# Tuning a helical minibinder against a response regulator

The starting design was a 66-residue, three-helix minibinder set against a response regulator from Spirochaetota, possibly just one domain of that protein.

Target: MQSQPRLLIVEDEPILALELKEDLHDAGFLVVEVVADADKVLSAFLKHRPDLVLMDIKLYGFRDGIDSAVQIRGFYATPIIFLSSYPEADVKDRLLRTAPYLYLEKPYDLARLKEAVLRLLPGASS

Starting binder: SMAAIRRLFREVVRLFRRFLEGHAEKAREPNRMYRDLVDALKRGDYGEADRIANELMALLRRLMAQ

This is the structural model for those sequences.
Amino acid sequence: MQSQPRLLIVEDEPILALELKEDLHDAGFLVVEVVADADKVLSAFLKHRPDLVLMDIKLYGFRDGIDSAVQIRGFYATPIIFLSSYPEADVKDRLLRTAPYLYLEKPYDLARLKEAVLRLLPGASS
Amino acid sequence: SMAAIRRLFREVVRLFRRFLEGHAEKAREPNRMYRDLVDALKRGDYGEADRIANELMALLRRLMAQ
Repeated sequence: MQSQPRLLIVEDEPILALELKEDLHDAGFLVVEVVADADKVLSAFLKHRPDLVLMDIKLYGFRDGIDSAVQIRGFYATPIIFLSSYPEADVKDRLLRTAPYLYLEKPYDLARLKEAVLRLLPGASS
Repeated sequence: SMAAIRRLFREVVRLFRRFLEGHAEKAREPNRMYRDLVDALKRGDYGEADRIANELMALLRRLMAQ
């Protein structure tokens, strides 16, 4: 059995989630769960203990993806890639407490997605 | 249907990725339309998402041809 990096997706829109999941599988990564509800992100994280989280910022409801990331940071430094159609400058101040992270603007190409994941994986060097 | 919208969205993403490879300096309006498309999907407004997706593909093709 070959070890694959294990990724958690946080995305509430099923079409967007499926496309991202397929992109990550094509890049050689395992998606352990897709979480659609911001209130369930921490429990899913603790259940799976993923190597990296892909976090859509805009989620339906009161809490967004940055809030969920801050919640994780109360316990773990697991790297996070934020996905958004909006410029990073719009939320930069809020992102400071979520390091280590990368911000990936949509639409992204697959090579950039794969590179971002590999750059942040635990034990990796740039 | 969900399958149809899924296929259309995949086509948008493929085309937009090609556009960005050669025409990224022209991306302001396409980026705005992509944001609108994503917002429509998140609202579950698949009729509006379909309309925006087709308009975005037409815009991308037009800009790539210039």

The binder's first helix lay along the target helix bearing Ile15, Glu19 and Asp23 and reached the loop around Pro107. Its second helix faced that loop, the Ser85 loop and an acidic cluster of Glu11, Asp12 and Asp56. Nothing was measured in the lab: the structures were predicted, and every effect was judged from them. Each variant was compared with its parent, the best design up to that point.

## R6M, F9H, Y34I and R35Y

On the binder's first helix, Arg6 paired with the target's Glu22 and Phe9 covered Ile15 and Leu16. On its second, Tyr34 rested on Lys106 and Pro107, and Arg35 hydrogen-bonded to the Ser85 backbone. Computed binding went down sharply, with no reliable placement of the binder. Lost charges and lost aromatic packing could both have contributed.

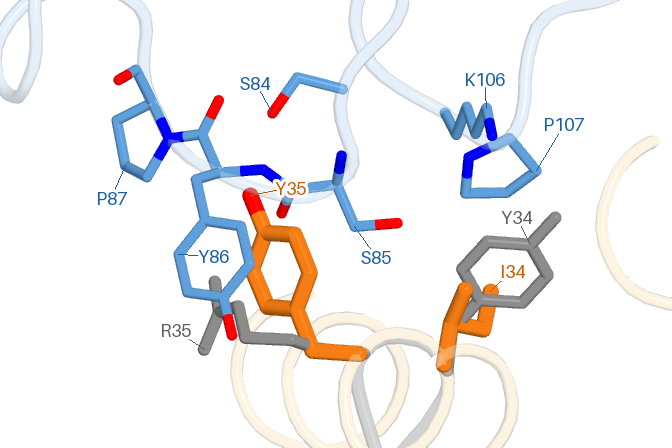
R35Y and Y34I near the target's Ser85, Tyr86 and Pro107, laid onto the parent's pose, with old side chains gray, new ones orange and target residues blue. Dashes in these pictures mark polar contacts in a single prediction; the text goes by what most predictions agree on, which may be fewer bonds.

## I5L, R6L, R10K and L41T

The binder's Ile5 grazed the target's Ile15, Arg6 and Arg10 shared Glu22, Arg10 also reached Glu19, and Leu41 leaned on Glu13. Computed binding went down, and the pose became uncertain. Leucine cannot form a salt bridge and lysine offers fewer hydrogen bonds than arginine, so pairing with the glutamates may have suffered.

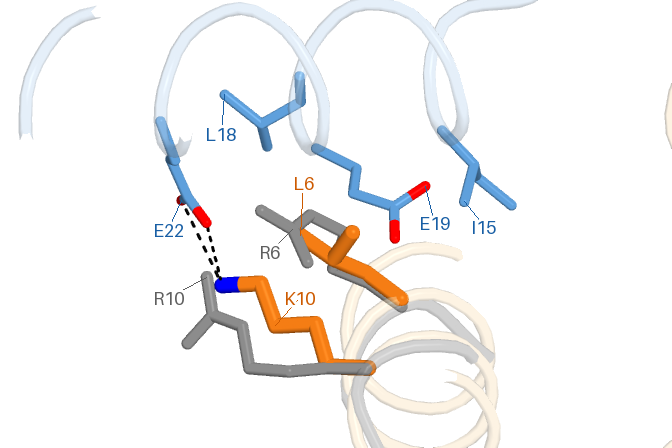
R6L and R10K beside the target's Ile15, Leu18, Glu19 and Glu22.

## F16L and R35E

Phe16 of the binder packed against the target's Pro107, while Arg35 lay along Ser85 and Tyr86. This pair sent computed binding down and left no dependable pose. Glutamate cannot donate arginine's hydrogen bond, and leucine lacks a flat face for proline; either might explain it.

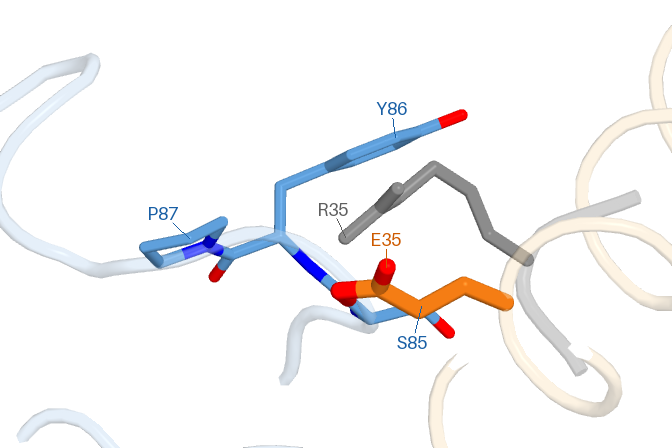
R35E beside the target's Ser85, Tyr86 and Pro107's fellow loop proline, Pro87.

## F9R, D39Y and Y46T

Besides Phe9, this variant replaced the binder's Asp39, which paired with the target's Lys58, and third-helix Tyr46, which hydrogen-bonded to Glu13. Computed binding went far down, without a trustworthy complex. Putting a charge over a hydrophobic patch while giving up polar links was plausibly costly.

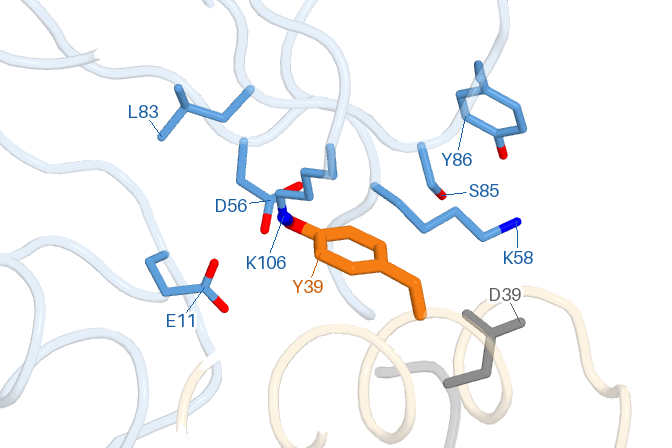
D39Y near the target's Asp56, Lys58 and Tyr86.

## F16A, R17N, L41E and K42E

The binder's Phe16 and Leu41 supplied packing, Arg17 linked the target's Asp23 and Tyr108 backbone, and Lys42 bridged Glu11, Asp12 and Asp56. Computed binding went down steeply, and no convincing arrangement emerged. Glutamates facing the acidic cluster would be expected to repel it, though the other changes also removed interacting groups.

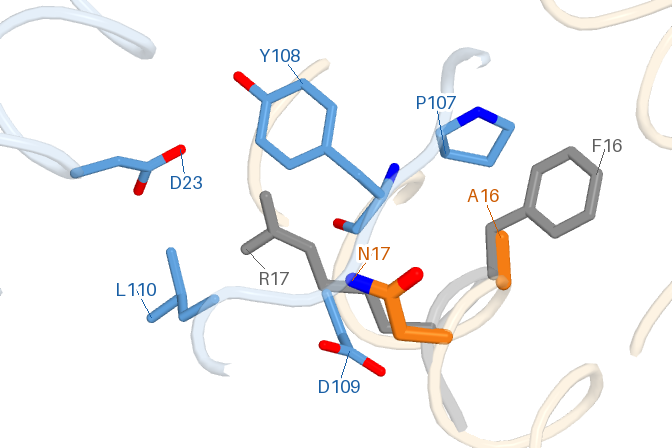
R17N and F16A by the target's Asp23, Pro107 and Tyr108, laid onto the parent's pose.

## F16I, R17Y and R35D

These changes took the binder's Phe16 ring from the target's Pro107 and its arginines from Asp23, Tyr108 and Ser85. Down went computed binding, by a wide margin, with the pose unresolved. Losing positive hydrogen-bond donors at an acidic surface was one likely cause.

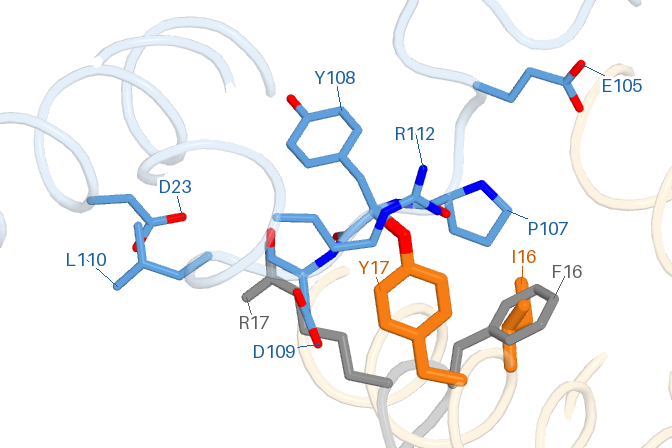
R17Y and F16I near the target's Asp23, Pro107 and Leu110.

## R28G and N31R

On the binder's second helix, Arg28 had no lasting target contact and Asn31 only brushed Pro107. Computed binding went up, and this variant became the parent. Arg31 packed against the target's Glu105 and hydrogen-bonded to the Lys106 backbone, while Gly28 stayed clear. Arginine's longer reach was the likelier explanation, although the two changes were not separated.

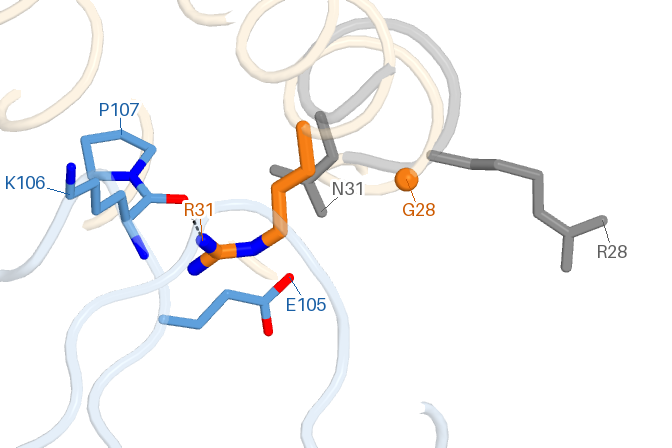
N31R and R28G with the target's Glu105, Lys106 and Pro107.

## M2L, A49F and N54R

The binder's Met2 packed against the target's Ile15; Ala49 and Asn54, on the third helix, made no regular contact. Computed binding went up again, and all three were kept. Leu2 only skimmed Ile15, and Phe49 and Arg54 remained off the interface. The binder's Leu41, however, gained the target's Ile15 and Leu16, while Lys42 stopped packing against Lys58. The helices may have settled slightly differently.

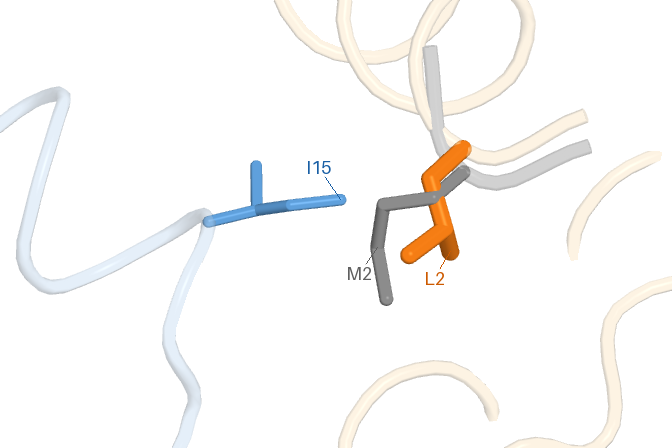
M2L beside the target's Ile15.

## I5V and A65R

By now the binder's Ile5 rested against the target's Ile15, whereas Ala65 had no partner. Computed binding held about level, so the parent stayed. Val5 preserved the contact and Arg65 made none, suggesting that a smaller branched side chain sufficed at position 5.

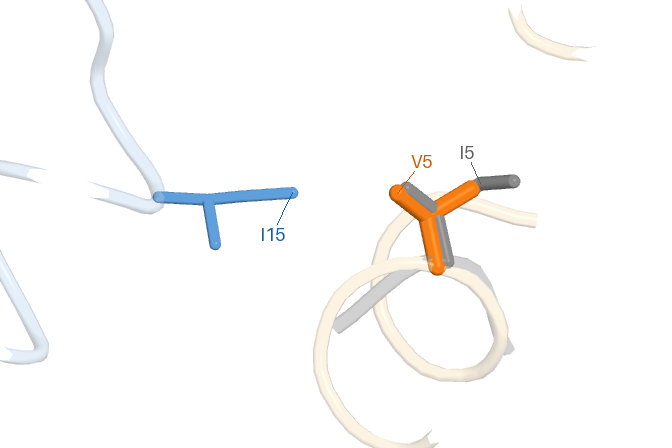
I5V beside the target's Ile15.

## R6K, R31H and L41Y

In the parent, Arg6 bridged the target's Glu19 and Glu22, Arg31 held the Lys106 backbone, and Leu41 fitted against Glu13, Ile15 and Leu16. Computed binding went down heavily, leaving the binder's position in doubt. Shorter side chains at 6 and 31 may have fallen short, or tyrosine may have crowded the space at 41.

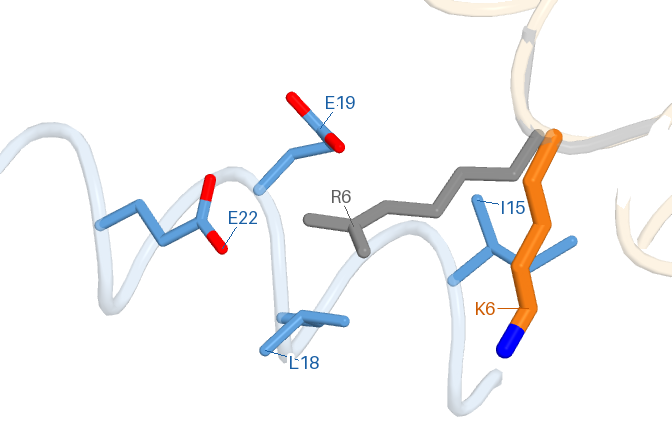
R6K near the target's Glu19 and Glu22, laid onto the parent's pose.

## L2M, F9S, R10Q and F16Y

Along the binder's first helix, Leu2 skimmed the target's Ile15, Phe9 covered Ile15 and Leu16, Arg10 paired with Glu19 and Glu22, and Phe16 met Pro107. Computed binding went a long way down, and the binder took a different pose. Ser9 hydrogen-bonded to Glu19, Gln10 moved to Pro107 and the Tyr108 backbone, and Met2 and Tyr16 had no stable partners. The new hydrogen bonds apparently could not replace the ring packing and salt bridges.

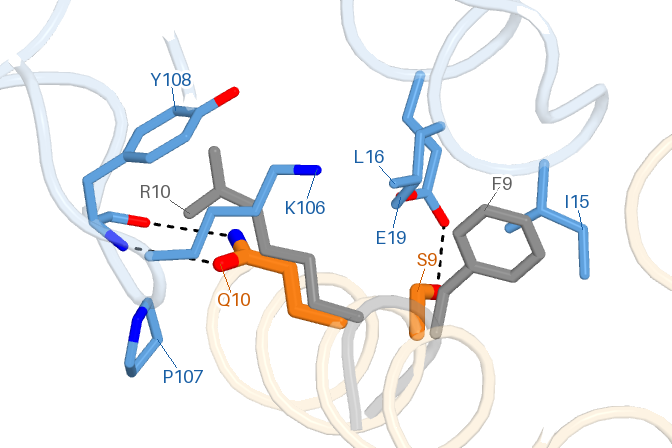
R10Q and F9S with the target's Glu19, Pro107 and Tyr108, the old binder laid onto the new pose.

## E11R, E21K, M33I and M57E

None of the binder's Glu11, Glu21, Met33 or Met57 touched the target consistently. Computed binding went up, making this the new parent. The only new contact was a faint one between Lys21 and the target's Asp109. A more positive binder might suit this acidic surface, but the contacts did not explain the gain.

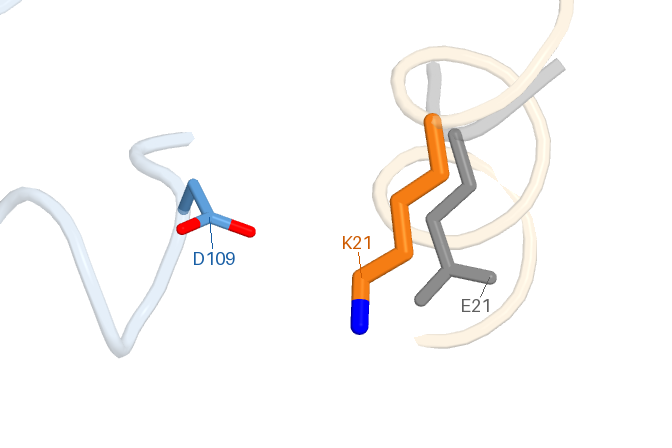
E21K near the target's Asp109.

## R10Y and L41R

The binder's Arg10 now paired with the target's Glu19, and Leu41 still packed against Glu13, Ile15 and Leu16. The variant took computed binding down markedly. Tyr10 lay on Ile15, and Arg41 formed a salt bridge with Glu13 but left the hydrophobic patch. Among other shifts, the binder's Arg17 picked up Glu19, while Arg6 lost Leu18 and Glu19. The new charge pairs seemed a poor trade for the original fit.

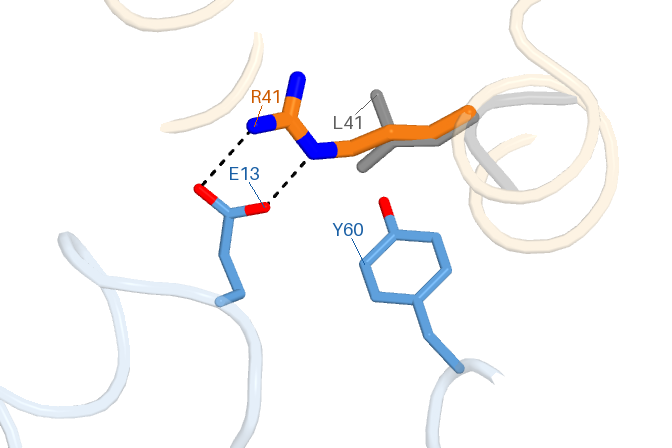
L41R near the target's Glu13 and Tyr60, the old binder laid onto the new pose.

## R10W, F16A, L20E and Y34R

Arg10 of the binder engaged the target's Glu19, while Phe16, Tyr34 and, marginally, Leu20 gathered around Pro107. Computed binding went down substantially, with no credible docking. Stripping the rings from the proline probably hurt, as may the loss of arginine's charge at 10.

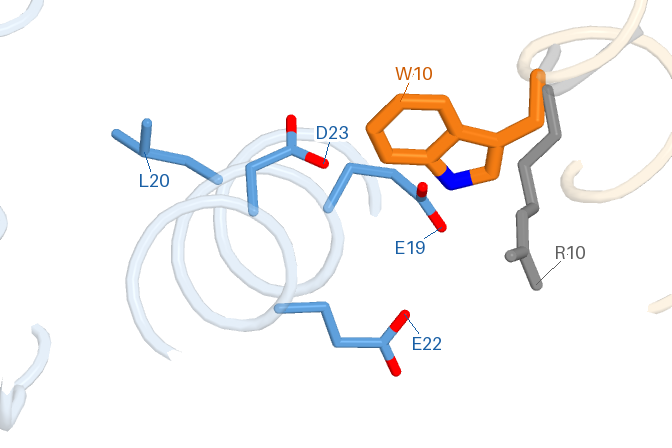
R10W near the target's Glu19, Glu22 and Asp23, laid onto the parent's pose.

## R31N and K42F

The binder's Arg31 contacted the target's Glu105 and Lys106, and Lys42 sat in the acidic cluster. Computed binding went far down, and the complex became indeterminate. Since the starting design docked with Asn31, suspicion fell mainly on Phe42, which offered the carboxylates no countercharge.

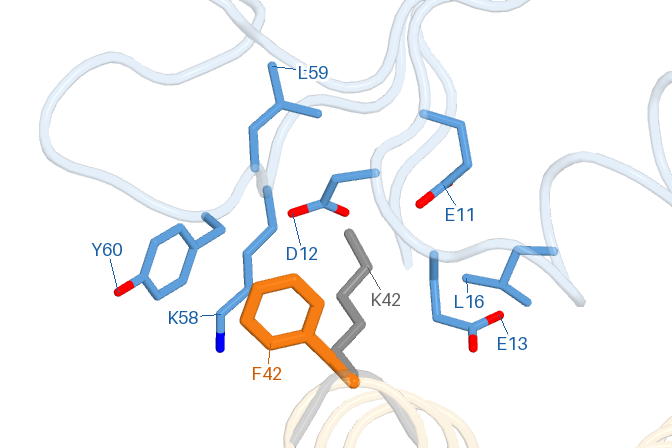
K42F by the target's Glu11, Asp12 and Lys58, laid onto the parent's pose.

## R6K and L41V

The binder's Arg6 spanned the target's Ile15, Leu18, Glu19 and Glu22, and Leu41 reached Glu13, Ile15 and Leu16. Although both changes were conservative, computed binding went down sharply. Lys6 kept only Leu18 and Glu22, Val41 kept only Glu13 and Leu16, and the binder's Lys42 gained Leu16. Both new residues had let go of Ile15, suggesting that reach and shape mattered beyond charge or hydrophobicity.

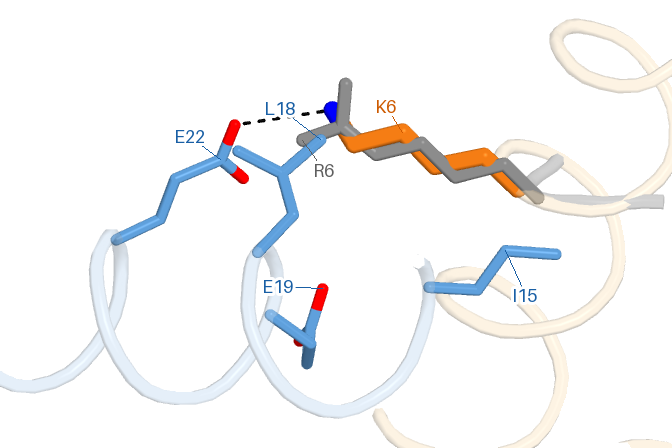
R6K with the target's Ile15, Leu18, Glu19 and Glu22.

## F9L and R10Q

The binder's Phe9 lay across the target's Ile15, Leu16 and Glu19, with Arg10 salt-bridged to that glutamate. Computed binding went down severely, and no firm pose remained. Smaller hydrophobic coverage, the missing charge, or both could have been responsible.

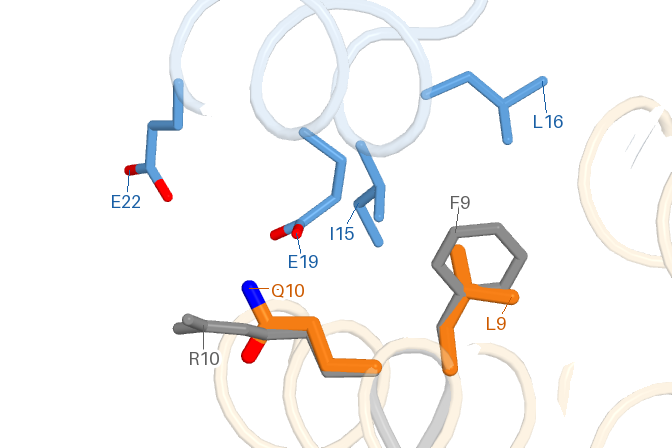
F9L and R10Q near the target's Ile15, Leu16 and Glu19, laid onto the parent's pose.

## The final design

The best design carried M2L, E11R, E21K, R28G, N31R, M33I, A49F, N54R and M57E. Its computed binding was far above that of the start, and its interface was confidently predicted.

Final binder: SLAAIRRLFRRVVRLFRRFLKGHAEKAGEPRRIYRDLVDALKRGDYGEFDRIARELEALLRRLMAQ

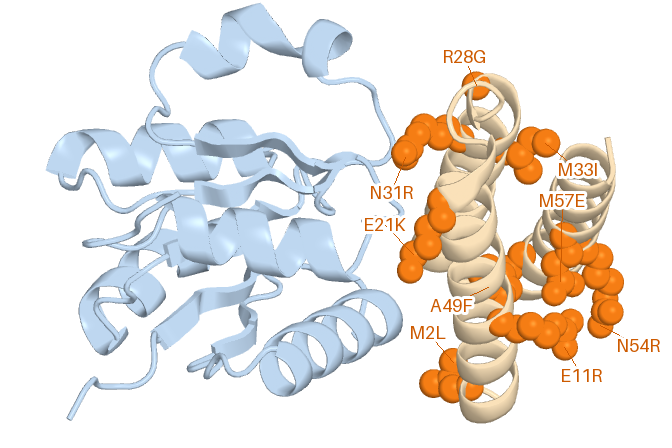
The whole final complex, with the target pale blue, the binder pale orange and the changed side chains as orange spheres.

## What this target wants

The predictions favored long, positive binder side chains facing the target's acids and backbone: Arg6 and Arg10 at the Glu19 and Glu22 patch, Arg17 at Asp23 and Tyr108, Arg31 at Glu105 and Lys106, Arg35 at Ser85, and Lys42 among Glu11, Asp12 and Asp56. The binder's Asp39 complemented the target's Lys58.

They also favored closely fitted hydrophobic groups, with the binder's Phe9 and Leu41 on the target's Ile15 and Leu16, and its Phe16 and Tyr34 around Pro107. Position 5 accepted isoleucine or valine.

Because changes always came in groups, each individual preference remains an inference. The predictions argued against acids at binder positions 35 and 42, polar or smaller residues in the hydrophobic contacts, and assuming that lysine can stand in for arginine. They favored keeping the established contacts and working around their edges.